Engineer: The target is the anti-CBASS protein Acb1 from Risingsunvirus risingsun, possibly just one domain of it: MGLGYIDVKLDSKQEDDLIRDLTTLGIKALPKGKYHCTVIYDKREELDKPLCDIDPEQVFEAHVVEVKPLGDALVFTMTSKDIYDEFRRLQEAGYQHSFPELLVHMSICYDFSAYDKLKVEQFMGRWIGRNIQFSRESLQPVKY

The starting binder is a nanobody: EVQLVESGGGLVQAGGSLRLSCVASGINFAKSAFAWYRQPPGNERDWVATIYKKFPGYADSVKGRFTVSRDNAKNTLYLQMNSLEPEDTATYYCWDILKFIWGQGTLVTVSS

Modelled complex:
């Protein structure tokens, strides 16, 4: 198992708001603590030590741009200078992202095709265009 | 060539009302989504309201007092601000979410 997965976690207060908004509309939210955004995913198995320091106190701002499907998930896609700057810092430290480019996104829920379209659009109106914050950056093993 | 121009800011007493406008040019206004942000003096820019299709969304601090709307015929986004408080003092910006374009802002000052 390689030590190549770095993510940031949604601000705890905004996570509470997100879970509340989803639940109120009958959409099954992820458990508290599971809302996050990948900064880099390096699947090389030989990574056994951190390549640089990370700061769990650093705050990363993002703006929600779209709500759309990605695989089985409904996701926020976001813009974030802060997350892209960190991604590039990690690449300069030697991490190699295992995809052609970083898509800044966060999974919101799964099995979304079962939900009423009007409720999903109502949710979109509450979150599209919002600024949200991430912190508690952490380095984790890649899971296969 | 693409521009968003805010107007309607000014000085108003607490409890008063203002209507902000954001006129867009050089974009397909009807096909885009828009948000209002505000930047209080000495603070960061923060979300106020979004209009996504017919669905508005509001920050908790303004819900019930502010109304976002759009007039596609005039390429104009509006923010109706009622029951203004001194804490609403900020520069207000409109944002074209899909094009990543900000206006230059309009200052709202709410005196006590």
């Amino acid at each position: 198992m390689g030590l190549g997965y770095i993510d940031v976690k949604l601000d705890s207060k905004q996570e509470d708001d997100l879970i509340r908004d989803l639940t109120t509309l009958g959409i099954k939210a992820l458990p508290k603590g599971k809302y996050h955004c990948t900064v880099i995913y390096d699947k090389r198995e030989e990574l056994d030590k951190p390549l640089c320091d990370i700061d769990p106190e650093q705050v990363f701002e993002a703006h929600v741009v779209e709500v759309k499907p990605l695989g089985d998930a409904l996701v926020f896609t976001m813009t974030s200078k802060d997350i892209y700057d960190e991604f590039r810092r990690l690449q300069e430290a030697g991490y190699q992202h295992s995809f052609p480019e970083l898509l800044v996104h966060m999974s919101i829920c799964y099995d979304f095709s079962a939900y009423d379209k009007l409720k999903v659009e109502q949710f979109m109106g509450r979150w599209i265009g919002r600024n949200i914050q991430f912190s508690r950056e952490s380095l984790q093993p890649v899971k296969y | 060539e693409v521009q968003l121009v805010e107007s309607g800011g000014g000085l108003v007493q607490a409890g008063g009302s203002l209507r902000l406008s954001c006129v867009a040019s050089g974009i397909n206004f009807a096909k885009s989504a828009f948000a209002w942000y505000r930047q209080p003096p000495g603070n960061e820019r923060d979300w106020v309201a979004t209009i996504y299709k017919k669905f508005p969304g509001y920050a908790d601090s303004v819900k019930g007092r502010f109304t976002v709307s759009r007039d596609n015929a005039k390429n104009t986004l509006y923010l109706q601000m009622n029951s203004l408080e001194p804490e609403d003092t900020a520069t207000y910006y409109c944002w074209d979410i899909l094009k990543f374009i900000w206006g230059q802002g309009t200052l709202v000052t709410v005196s006590s």

How does it sit?

Analyst: Every structure and binding effect here is a computed judgment, not a measurement. Numbering runs sequentially along each chain, without an antibody scheme.

The binder's CDR2 lies against a target helix. Its Y52 rests on target M124 and I128, K53 forms a salt bridge with E121, F55 covers E121 and Q122, and G57 shares a backbone hydrogen bond with G125. In CDR3, W95 meets target H63 and G129, I97 meets V65, I128 and G129, and F100 meets V65 and T79. Framework residues Y37, D46 and W47 all hydrogen-bond to N131 on a target strand. This design is our initial reference.

Engineer: What does P56T do in the binder's CDR2?

Analyst: It comes out far behind in the prediction. Proline only grazes target G125, yet the threonine variant has no reliable placement. So light a contact explains little, but proline's restricted backbone may hold the loop in shape.

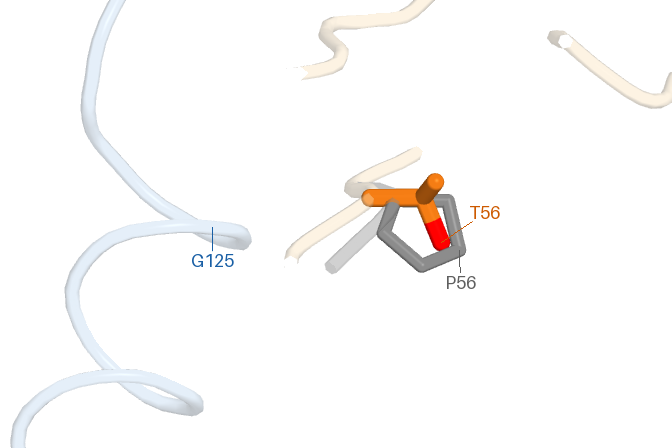
P56T laid onto the earlier design's pose near target G125, with the old side chain gray, the new one orange and the target blue. The close-ups each come from a single predicted structure, whose polar contacts are dashed; some don't hold up in repeat predictions, and the text doesn't count them.

Engineer: And Y52L in the same loop?

Analyst: That is a much poorer predicted binder. Tyrosine lies against target M124 and I128, while leucine leaves the pose uncertain. Leucine is hydrophobic too, so this patch may need the reach and flat face of a ring.

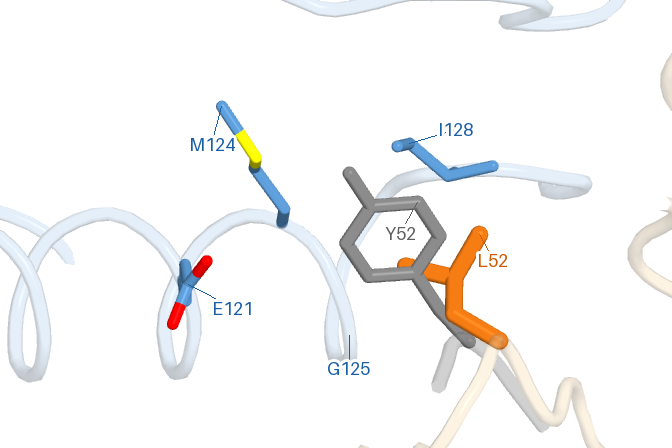
Y52L overlaid on the earlier pose, with target E121, M124, G125 and I128.

Engineer: What about I97Y in CDR3?

Analyst: The prediction puts it far behind. Isoleucine fits against target V65, I128 and G129, and with tyrosine no dependable arrangement emerges. The ring is plausibly too bulky for that space.

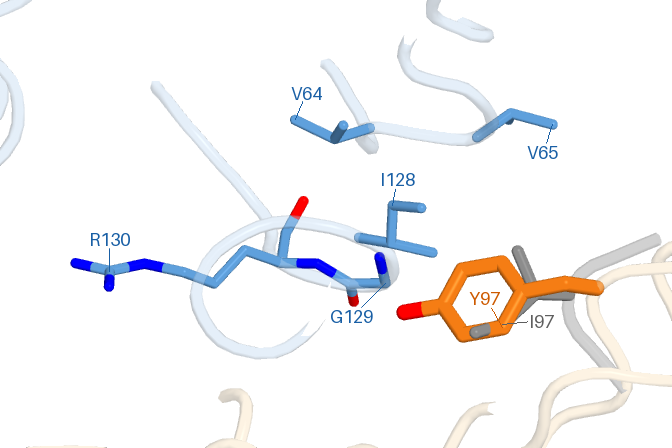
I97Y overlaid on the earlier pose, with target V64, V65, I128, G129 and R130.

Engineer: How does F55H fare in CDR2?

Analyst: It is a far poorer predicted binder. Phenylalanine rests on target E121 and Q122, whereas the histidine variant cannot be placed with confidence. Those polar residues have nonpolar carbon stems, which may suit phenylalanine better than a smaller, polar ring.

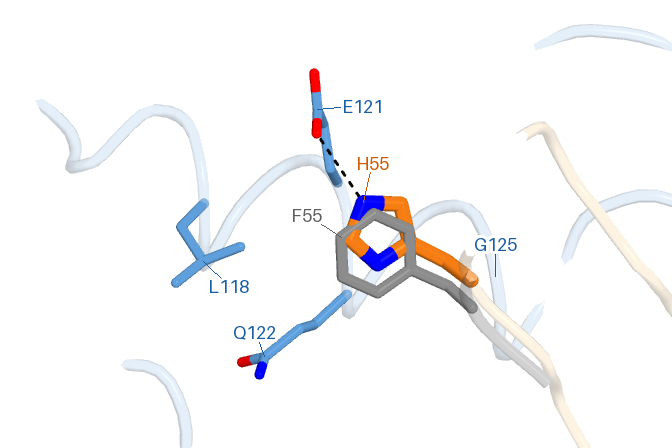
F55H with target L118, E121, Q122 and G125.

Engineer: And the binder substitution I97L?

Analyst: It falls far behind in the prediction. The fit against target V65, I128 and G129 gives way to an uncertain pose. Leucine matches isoleucine in size but branches farther from the backbone, which suggests that shape matters here.

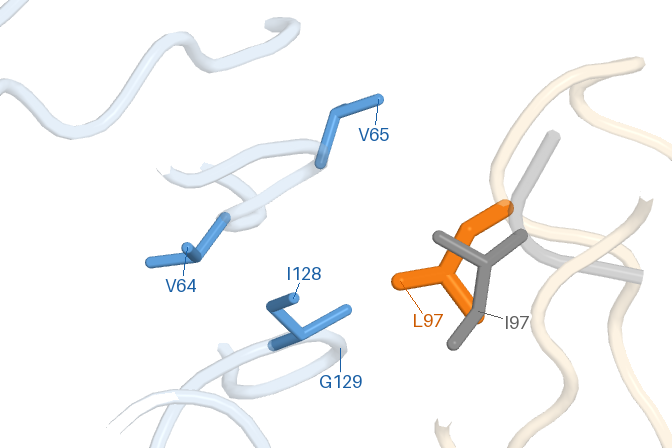
I97L beside target V64, V65, I128 and G129.

Engineer: What happens with Y52F?

Analyst: It comes out about level in the prediction, and the reference keeps tyrosine. Phenylalanine preserves the contacts with target M124 and I128. Taken with Y52L, this suggests that the ring does the work and the hydroxyl is dispensable.

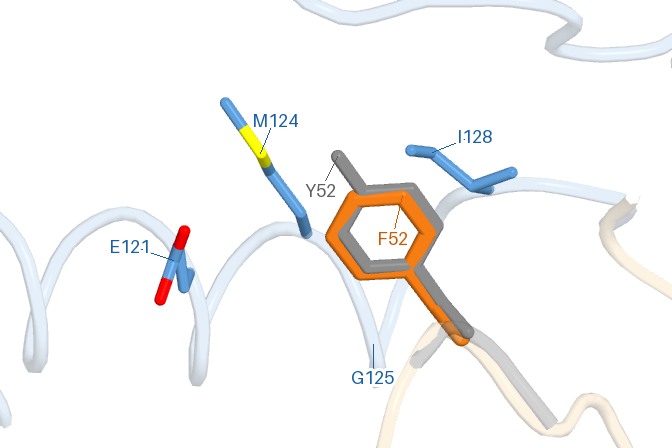
Y52F beside target E121, M124, G125 and I128.

Engineer: How about F55N?

Analyst: This variant is a much poorer predicted binder. The ring that covers target E121 and Q122 is gone, and no clear pose remains. A short, polar amide probably offers too little nonpolar surface.

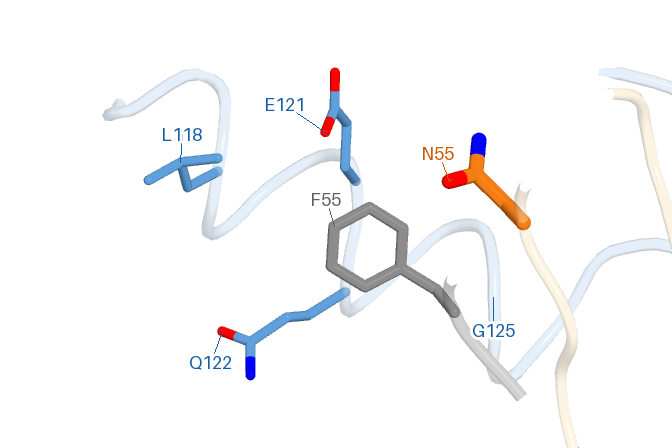
F55N near target L118, E121, Q122 and G125.

Engineer: And F55E?

Analyst: It lands far behind in the prediction, without a trustworthy pose. Besides removing the ring from target E121 and Q122, it would bring a negative charge near E121, which may add repulsion.

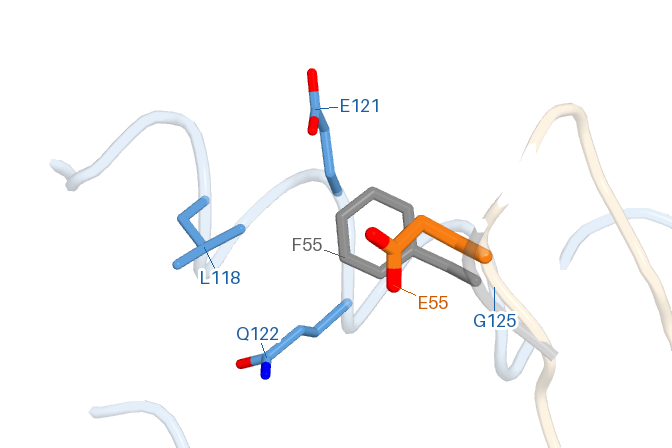
F55E alongside target L118, E121, Q122 and G125.

Engineer: What does P56N do?

Analyst: It makes a far poorer predicted binder. Proline's faint touch on target G125 is replaced by an unsettled placement. Asparagine, like threonine, frees the backbone, consistent with proline having a structural role.

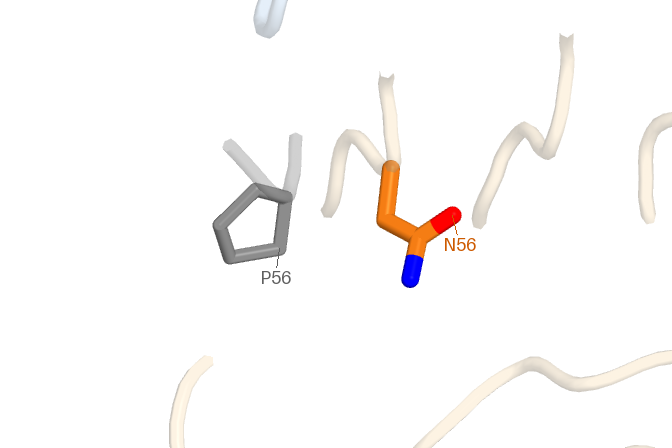
P56N, with no target residue close enough to be drawn.

Engineer: What about F55Y?

Analyst: That comes out far behind in the prediction. Tyrosine retains the ring that lies on target E121 and Q122, yet the pose becomes unreliable. The added hydroxyl may lack room or a hydrogen-bond partner. The two aromatics look interchangeable at binder position 52, but not here.

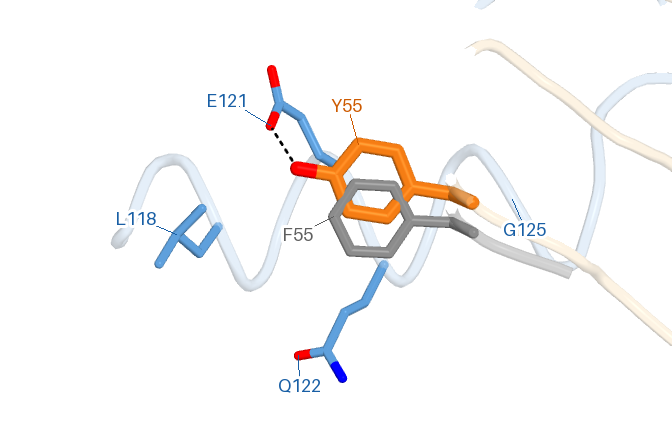
F55Y with target L118, E121, Q122 and G125.

Engineer: How does I97V fare?

Analyst: It is a better predicted binder and becomes the reference. Valine keeps the contacts with target V65 and G129 and gives up I128, while binder Y37 gains packing against G129. Valine branches at the beta carbon, as isoleucine does, but is one carbon smaller, which may let the neighboring surfaces settle closer.

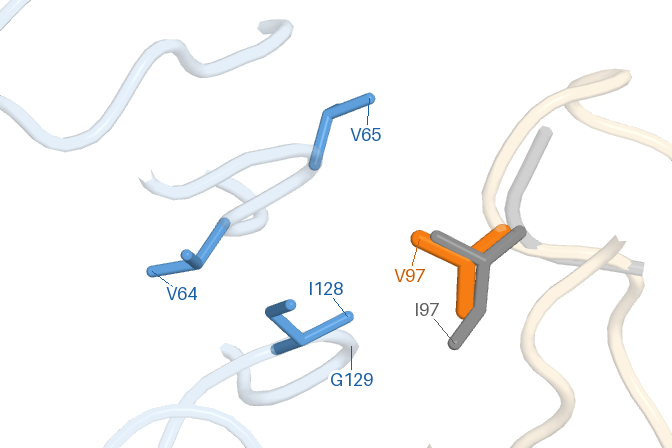
I97V among target V64, V65, I128 and G129.

Engineer: With V97 in place, what does F55T do?

Analyst: The prediction places it far behind. In this reference, phenylalanine touches target L118 as well as E121 and Q122. The threonine variant has no firm placement, perhaps because so short a side chain cannot span that stretch of helix.

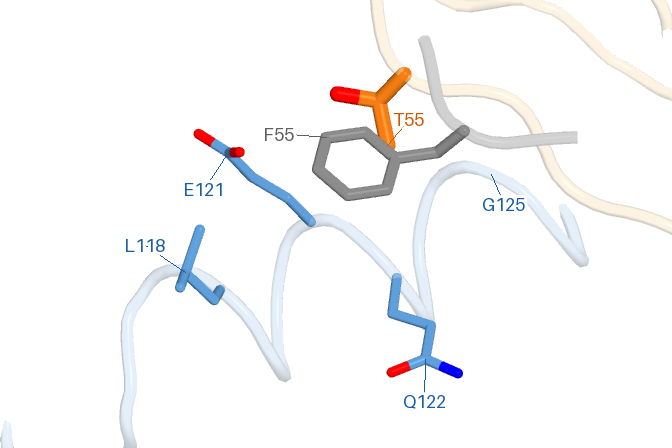
F55T near target L118, E121, Q122 and G125.

Engineer: And P56T on this background?

Analyst: Again it is a much poorer predicted binder. Proline still only brushes target G125, and threonine again leaves the pose in doubt. V97 apparently cannot make up for whatever proline provides.

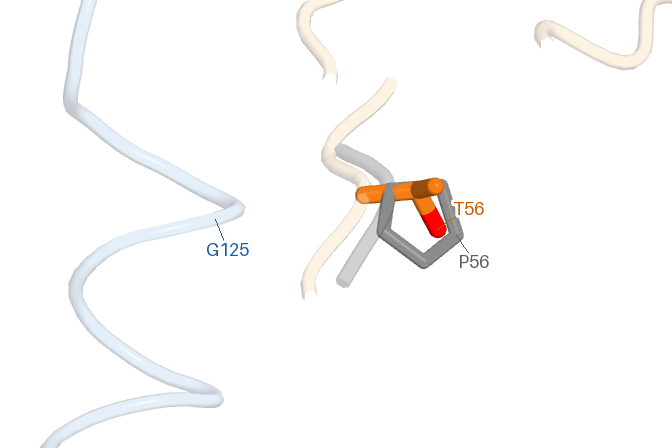
P56T overlaid on the earlier pose, beside target G125.

Engineer: What happens with F55S?

Analyst: It trails far behind in the prediction. Packing against target L118, E121 and Q122 gives way to no convincing pose. Small, polar serine would probably leave that surface uncovered.

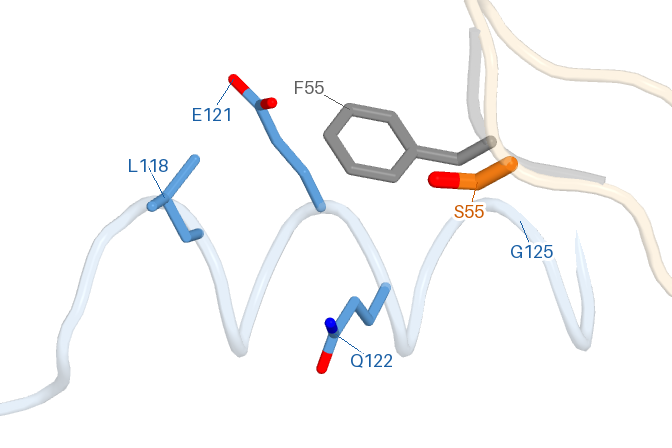
F55S beside target L118, E121, Q122 and G125.

Engineer: How about K99R in CDR3?

Analyst: It comes out ahead in the prediction and joins V97 in the reference. Neither lysine nor arginine makes a persistent contact with the target, and both are positive. The contacts do not explain the gain.

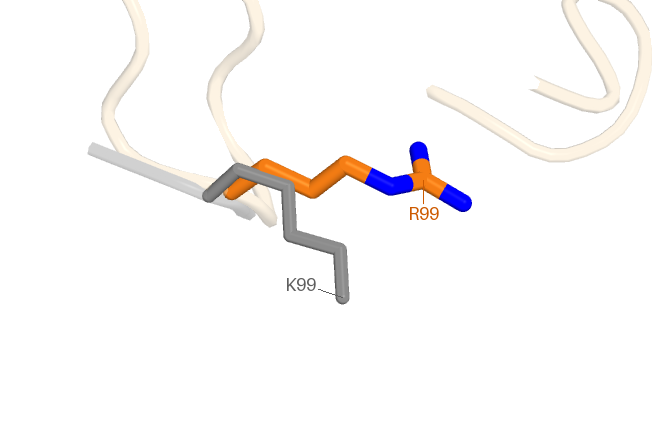
K99R, with no target residue near enough to show.

Engineer: And F100D next to it?

Analyst: That variant is a better predicted binder, so D100 is carried forward with V97 and R99. Phenylalanine lies against target V65 and T79, whereas aspartate has no lasting target contact. Lost packing alone does not explain the gain. The loop might sit more comfortably without the bulky ring.

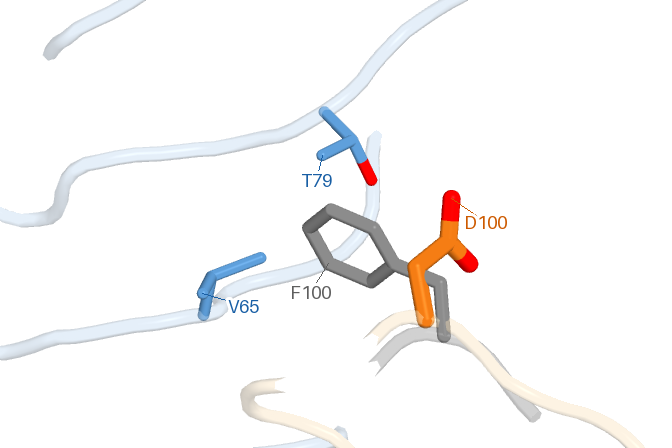
F100D with target V65 and T79.

Engineer: What does F55Q do?

Analyst: It comes out far behind in the prediction. Glutamine still lies against target E121 and Q122, just as phenylalanine does in this reference. Touching the same residues seems insufficient, and a flexible amide is probably a poor stand-in for a rigid, nonpolar face.

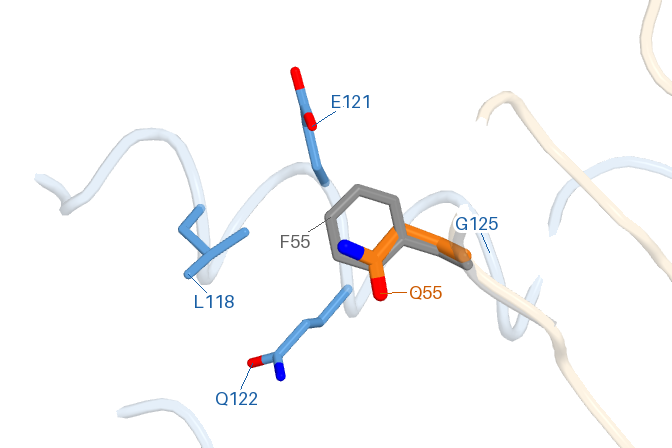
F55Q alongside target L118, E121, Q122 and G125.

Engineer: And Y52D?

Analyst: It is a far poorer predicted binder. The ring on target M124 and I128 is lost, and the variant cannot be reliably positioned. Burying a short, charged side chain against those hydrophobic residues is likely to be costly.

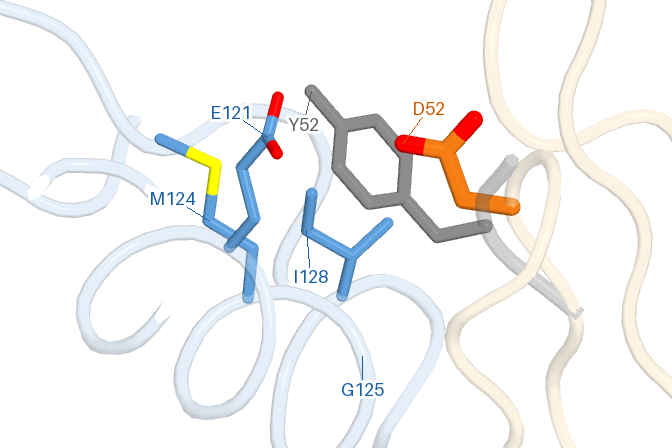
Y52D overlaid on the earlier pose, with target E121, M124, G125 and I128.

Engineer: Which design is best overall?

Analyst: The one carrying I97V, K99R and F100D, a far better predicted binder than the start, with a confidently modelled interface. Its sequence is: EVQLVESGGGLVQAGGSLRLSCVASGINFAKSAFAWYRQPPGNERDWVATIYKKFPGYADSVKGRFTVSRDNAKNTLYLQMNSLEPEDTATYYCWDVLRDIWGQGTLVTVSS

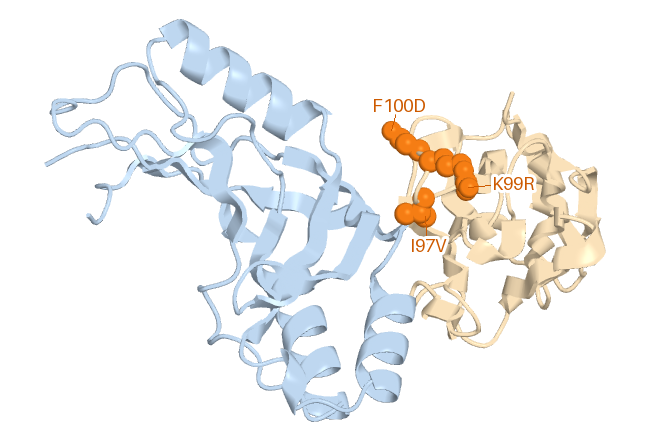
The whole final complex, with the target pale blue, the binder pale orange and the side chains that differ from the start as orange spheres.

Engineer: What does this target want from a binder?

Analyst: Along the target helix, the predictions favor a binder with an aromatic ring at 52, tyrosine or phenylalanine, against M124 and nearby I128. They favor phenylalanine specifically at 55, over target E121 and Q122, and proline at 56, probably for loop shape. In CDR3 they favor small, beta-branched valine at 97 against target V65 and G129, plus arginine at 99 and aspartate at 100, although neither of those two holds a target contact.

The modelled interface also rests on binder Y37, D46 and W47 bonding to target N131, T50 and G57 bonding to the target backbone, K53 pairing with E121, and W95 lying on H63 and G129. No variant tests those positions.

The predictions disfavor leucine or aspartate at binder position 52, polar or charged side chains at 55, including tyrosine, threonine or asparagine at 56, and leucine or a bulky ring at 97.